Q: How can a binder satisfy the backbone hydrogen-bonding groups of exposed strands while fitting around the nonpolar side chains beside them? That is the problem posed by this site on the membrane-bound inhibitor of C-type lysozyme from Aquamicrobium.

The target sequence is MHHLPLIAAAGLAACVVSAPAHAQQAQPHITLPLEASGEASMNTVTYTCGGETLSVSYVNADPNFLAILPVEGKSTVFASVIAASGARYAAGQYEWWSKGDDATLRDLTAGEDAKPVLECTSASE

The starting design, a 75-residue minibinder, is SEEKTYDVTVYLLLRDEDGNEEWYEAEATLTAELDDNTVEFIPKILPPIKDKEIVGFKFAYGLEYRGTPFTISYN

Predicted starting complex, target first:
Amino acid sequence: MHHLPLIAAAGLAACVVSAPAHAQQAQPHITLPLEASGEASMNTVTYTCGGETLSVSYVNADPNFLAILPVEGKSTVFASVIAASGARYAAGQYEWWSKGDDATLRDLTAGEDAKPVLECTSASE
Amino acid sequence: SEEKTYDVTVYLLLRDEDGNEEWYEAEATLTAELDDNTVEFIPKILPPIKDKEIVGFKFAYGLEYRGTPFTISYN
Repeated sequence: MHHLPLIAAAGLAACVVSAPAHAQQAQPHITLPLEASGEASMNTVTYTCGGETLSVSYVNADPNFLAILPVEGKSTVFASVIAASGARYAAGQYEWWSKGDDATLRDLTAGEDAKPVLECTSASE
Repeated sequence: SEEKTYDVTVYLLLRDEDGNEEWYEAEATLTAELDDNTVEFIPKILPPIKDKEIVGFKFAYGLEYRGTPFTISYN
């Protein structure tokens, strides 16, 4: 009857206020909490793998440990997993395992008898 | 060296205004100076994200995150 103008006027005007954030090409920052039990650190180790060099960056935020290395042209983040010895990290089907100066990259879908994708030793300083 | 930065491959799940979701591959700069026990990833400029919401995140070969534990801020 007499309340046609009641609702329509308010709805559309309010939405205009929220448009600016994405329109300014703002740079997103993605933060992942690691909840470290102490001070976190990061270090890079250079390996030689079949005559080629490989840089692996480790993020150490006990109890959370990451390893960063290229896999198939993608700089890939591996997360630590349980290991009987050494340090073992996983990213999907890939395993990075380091012990002492030795490390390997394995494709776990290739079967237990498959050669590692990379067989590496840490380079001297 | 505590102030090194590294590029990592990340995937952002973008939701448009119609609710359609698509994964977008990006390179992100990891900053590892962890005074507050966090790791920050800053995607390099991503023009296609105008008018879209980032609703998911994953690393290459990694598990998908939706909401927690990651947070997104704009600066």

A: All structures and outcomes here are predictions, with no affinity measurements behind them. Initially, binder strands 3 and 5 pair with the target's His29 to Leu34 stretch, and strand 1 pairs with target Ser75. Each variant is compared with the parent, the best design so far.

Q: What does p.Phe41Leu do in binder strand 3?

A: It ranks far higher and becomes the parent. Leucine keeps the backbone hydrogen bond to target Ile30 and adds packing against Ile30 and Leu32. A smaller aliphatic side chain may fit between the paired strands more easily than the ring.

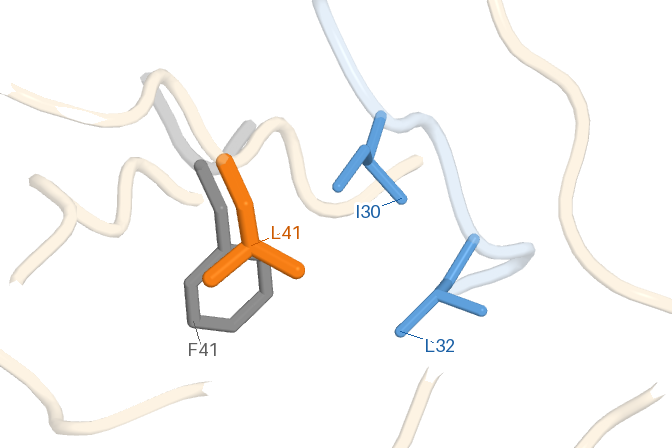
The p.Phe41Leu site, with the old side chain gray, the new one orange, and target Ile30 and Leu32 blue. Throughout, dashed lines are the polar contacts of just the one model drawn; a bond that most other predictions lack is treated as absent in the text.

Q: And p.Ile42Thr, next door?

A: Predicted affinity is much lower. Threonine still touches target Gln27 and His29 and even hydrogen-bonds to His29, but binder Asn37 loses its contacts with target Glu35. Isoleucine's nonpolar surface may be worth more than the added bond.

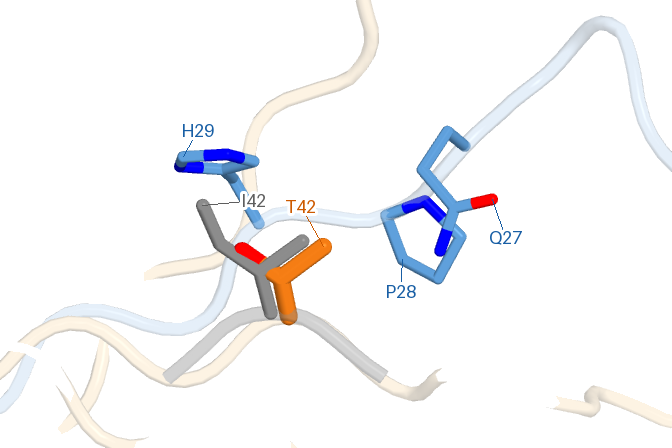
The p.Ile42Thr site with target Gln27, Pro28 and His29.

Q: How does p.Phe59Ile fare in strand 4?

A: It ranks far lower. Phenylalanine spans target Leu32 and Val77, whereas isoleucine reaches only Val77. The binder shifts, and its Thr9 loses hydrogen bonds to target Ser75, suggesting that the ring helps position the interface.

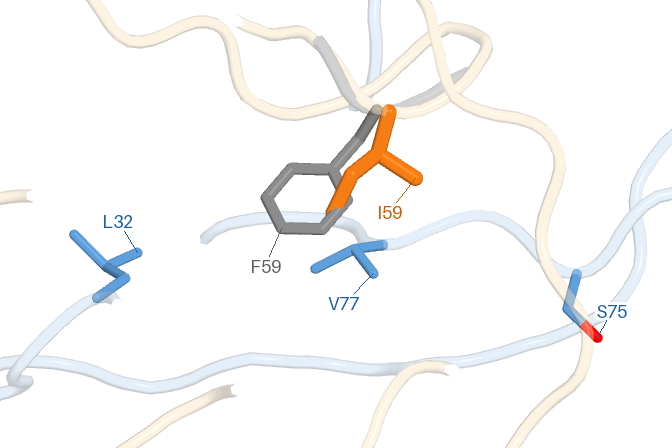
The p.Phe59Ile site with target Leu32, Ser75 and Val77.

Q: What about p.Phe59Asn?

A: This is predicted to be strongly deleterious. No reliable binding arrangement emerges, so new contacts cannot be described. A small polar amide is probably a poor partner for target Leu32 and Val77.

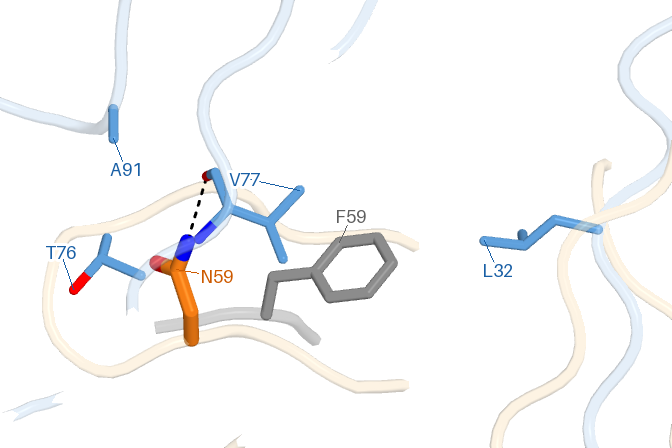
The p.Phe59Asn site with target Leu32, Thr76, Val77 and Ala91.

Q: And the loop substitution p.Leu46Val?

A: It is predicted to be neutral, and the parent stays. Leucine rests against target Gln27 and Pro28, while valine only grazes Ala26 and Gln27, so that packing seems dispensable.

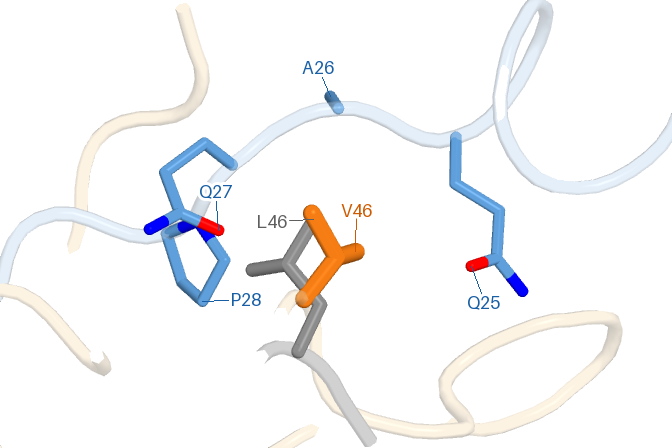
The p.Leu46Val site with target Gln25 through Pro28.

Q: What happens with p.Ala60Leu, in another loop?

A: It is expected to hurt considerably. Both residues contact target Lys74, so the extra bulk finds no new partner, while binder Leu41 loses target Leu32. Crowding is possible, but the contacts do not establish it.

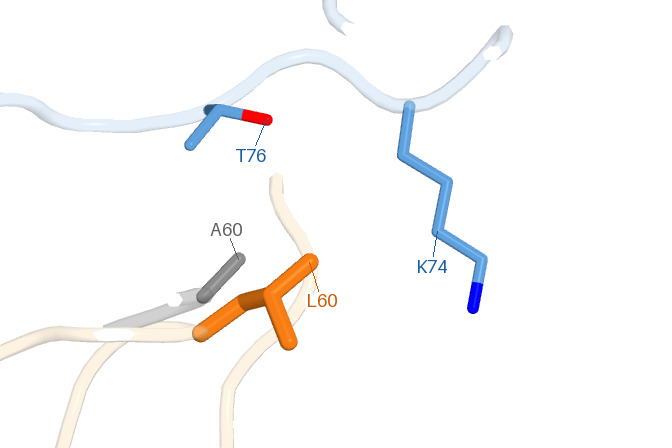
The p.Ala60Leu site with target Lys74 and Thr76.

Q: What of p.Thr9Asp in strand 1 together with p.Leu30Ile in strand 2?

A: The pair ranks far lower. Aspartate preserves threonine's contacts with target Lys74 and Ser75, while isoleucine largely gives up leucine's packing against target Ile68. Aspartate also tends to suit strands poorly, but neither substitution can be blamed alone.

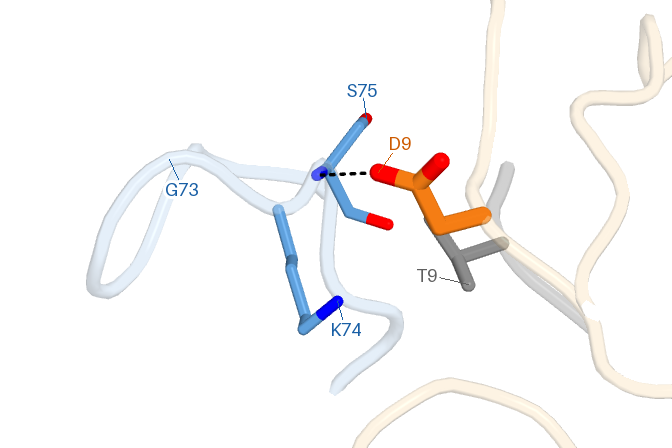
The p.Thr9Asp site with target Gly73, Lys74 and Ser75.

Q: And p.Ala32Met in strand 2?

A: Predicted affinity is sharply lower. Alanine touches target Met42, and methionine adds Leu34 and Val59. However, the binder loses hydrogen bonds to target Lys74 and Glu35, so accommodating the longer chain may disturb other parts of the interface.

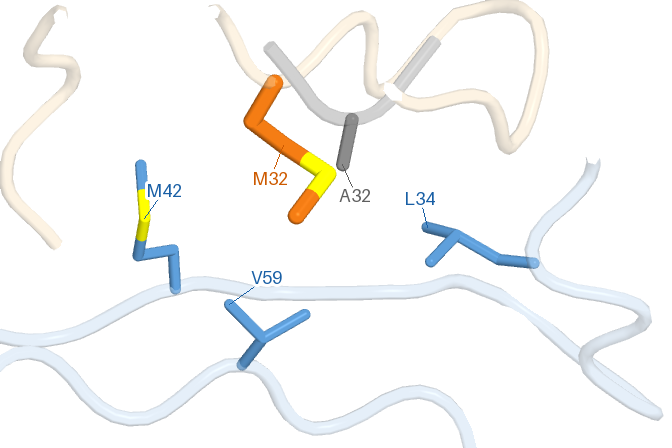
The p.Ala32Met site with target Leu34, Met42 and Val59.

Q: How about p.Ile42Gln in strand 3 with p.Tyr74Val in strand 5?

A: Together they are predicted to be highly deleterious. Glutamine lets go of target Gln27 and His29, and valine keeps target Ala26 but loses Pro28. Either loss of packing could contribute.

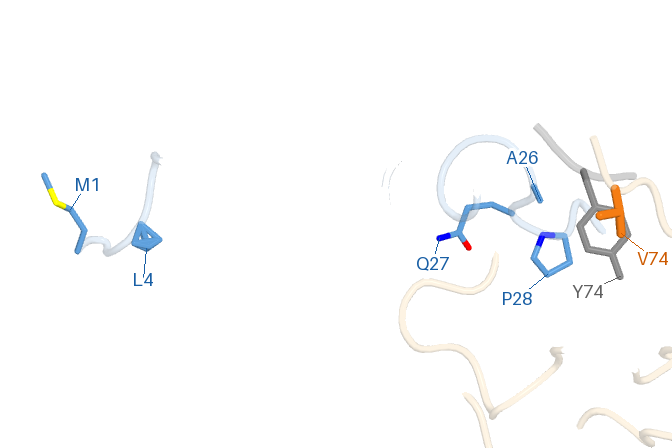
The p.Tyr74Val site with target residues including Ala26, Gln27 and Pro28.

Q: What do p.Ile54Trp and p.Phe59Leu do together in strand 4?

A: This variant ranks far lower. In the parent, isoleucine meets target Pro28 and phenylalanine meets Leu32 and Val77. The variant cannot be placed on the target with confidence, and the two effects cannot be separated.

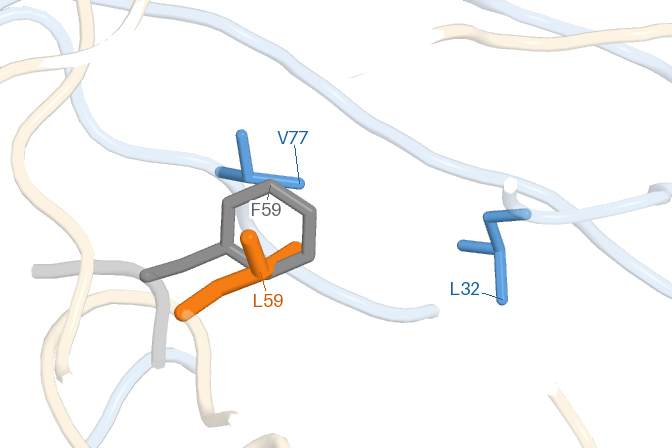
The p.Phe59Leu site with target Leu32 and Val77.

Q: And p.Asp7Asn in strand 1 with p.Asp51Asn in a loop?

A: They are expected to hurt greatly. Binder position 7 keeps its backbone hydrogen bond to target Ser75, and position 51 has no lasting target contact either way. Two negative charges disappear, but the local contacts do not explain the result.

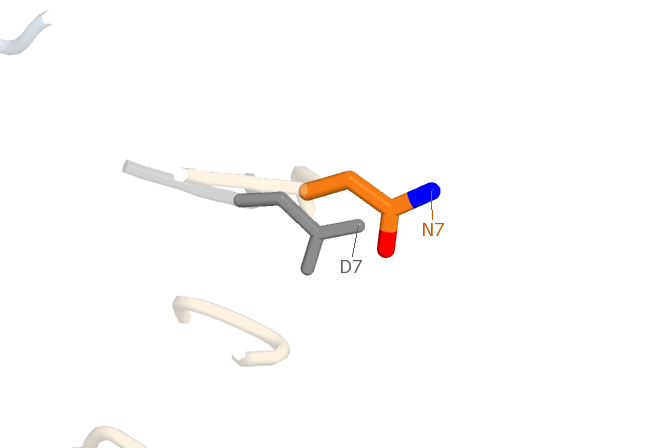
The p.Asp7Asn site, with no target residue near enough to draw.

Q: What follows from p.Tyr61Ala, in the loop after strand 4?

A: Predicted affinity is far lower. Tyrosine lies against target Val71, Thr76, Ala91 and Tyr94, hydrogen-bonds to Glu72, and pairs its backbone with Gly92. Alanine merely brushes Gly92, suggesting that the large side chain anchors this loop.

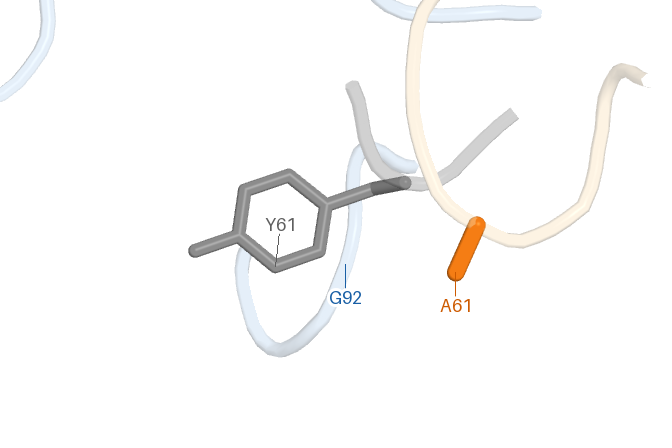
The p.Tyr61Ala site near target Gly92, with the old binder laid onto the new pose.

Q: And p.Glu40Thr in strand 3?

A: It ranks much lower. Glutamate both touches and hydrogen-bonds to target His29, whereas threonine only skims Thr31, Leu32 and Pro33. It may be too short to keep a polar partner.

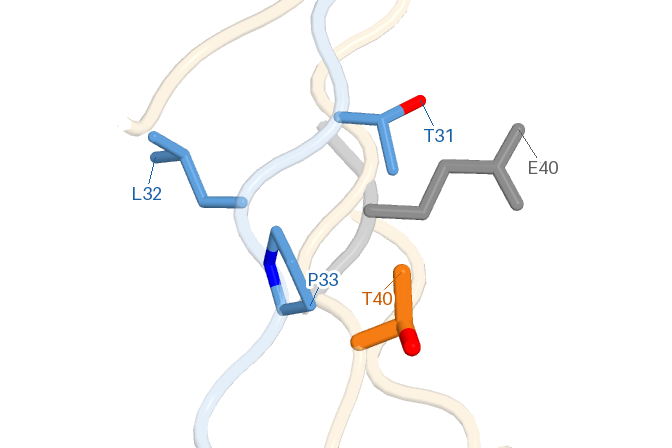
The p.Glu40Thr site near target Thr31, Leu32 and Pro33, with the old binder overlaid on the new pose.

Q: The parent still carries only p.Phe41Leu. What does p.Leu41Val do to it?

A: It is predicted to be beneficial and is carried forward. Valine keeps the backbone bond to target Ile30 but loses leucine's packing against Ile30 and Leu32, while binder Tyr65 now reaches Leu32. Compactness, perhaps helped by valine's preference for strands, therefore explains this position better than direct packing does.

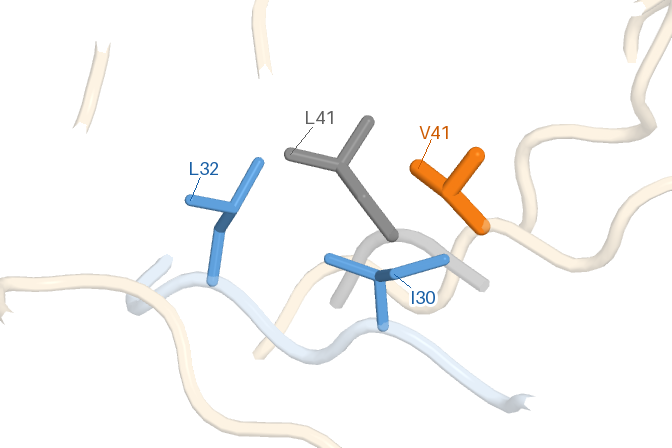
The p.Leu41Val site with target Ile30 and Leu32.

Q: How does p.Tyr6Phe fare in strand 1?

A: It ranks about the same and is not kept. The ring still contacts target Met42, Ser57 and Ile68, and adds Val59. The hydroxyl appears to matter little in this parent.

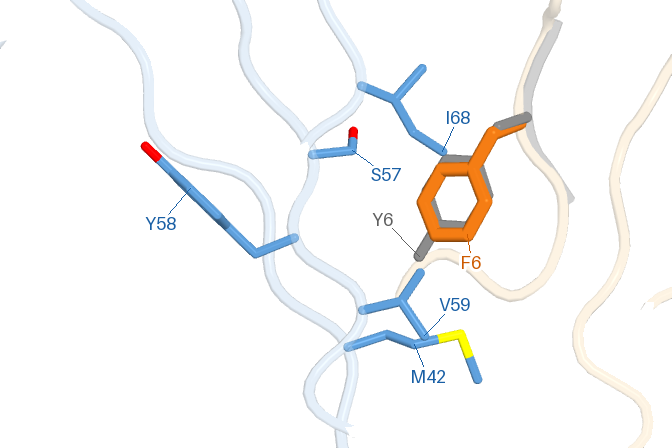
The p.Tyr6Phe site with target Met42, Ser57, Tyr58, Val59 and Ile68.

Q: And p.Phe59Trp, back in strand 4?

A: Predicted affinity is lower. Tryptophan still spans target Leu32 and Val77, but contacts elsewhere rearrange, and binder Val39 loses target Leu34. An aromatic ring seems to suit this spot, though the larger one may fit less neatly.

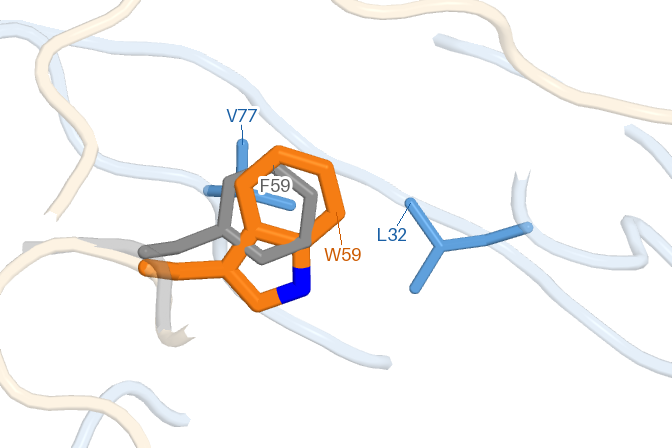
The p.Phe59Trp site with target Leu32 and Val77.

Q: What about p.Val39Leu in strand 3 with p.Pro47Leu in the following loop?

A: The pair is expected to help and gives the new parent. Binder Leu39 retains the backbone bond to target Leu32 and the contact with Leu34, and adds packing against Leu32. Position 47 trades contact with target Pro28 for a backbone hydrogen bond to Ala26, plausibly because leucine frees the backbone and supplies the NH that proline lacks. Either substitution, or both, could account for the gain.

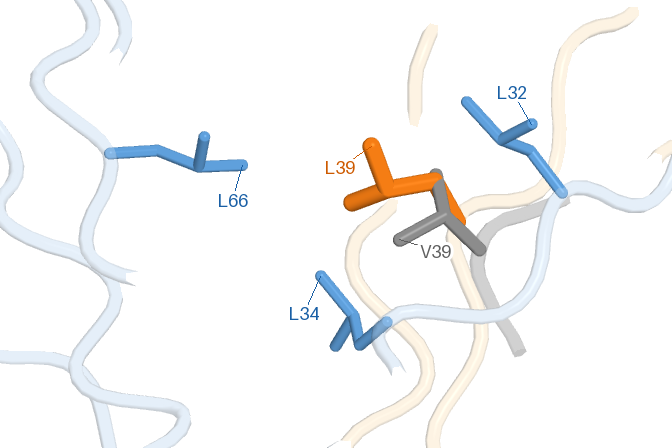
The p.Val39Leu site with target Leu32, Leu34 and Leu66.

Q: Which design is best overall?

A: The one carrying p.Val39Leu, p.Phe41Val and p.Pro47Leu, which ranks far higher than the start and has a confidently predicted interface.

Its sequence is SEEKTYDVTVYLLLRDEDGNEEWYEAEATLTAELDDNTLEVIPKILLPIKDKEIVGFKFAYGLEYRGTPFTISYN

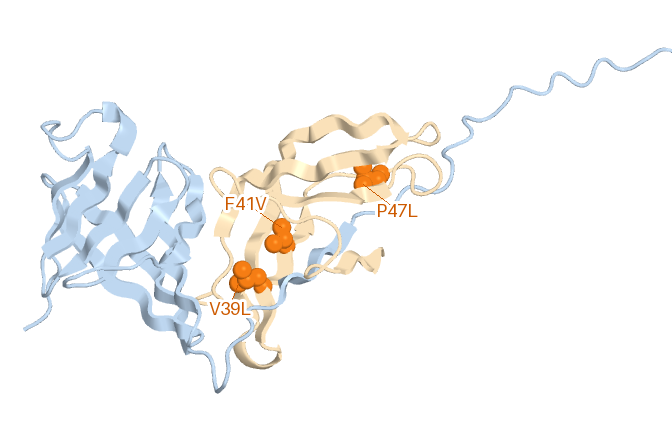
The final complex, with the target pale blue, the binder pale orange, and side chains that differ from the start as orange spheres.

Q: So what does this target want from a binder?

A: The predictions favor backbone pairing along target His29 to Leu34, extended toward Ala26, with further anchors at Ser75 and Gly92. On the binder, they favor compact valine at 41, nonpolar isoleucine at 42, the longer polar glutamate at 40, and leucines at 39 and 47 as a pair. Two binder aromatics appear central: Phe59 across target Leu32 and Val77, and Tyr61 against target Ala91 and Tyr94.

Binder positions 6 and 46 tolerate the conservative substitutions tried. The predictions disfavor enlarging the alanines at 32 and 60, removing either central ring, or enlarging the ring at 59. An added local contact is no assurance of higher predicted affinity, especially when hydrogen bonds are lost elsewhere.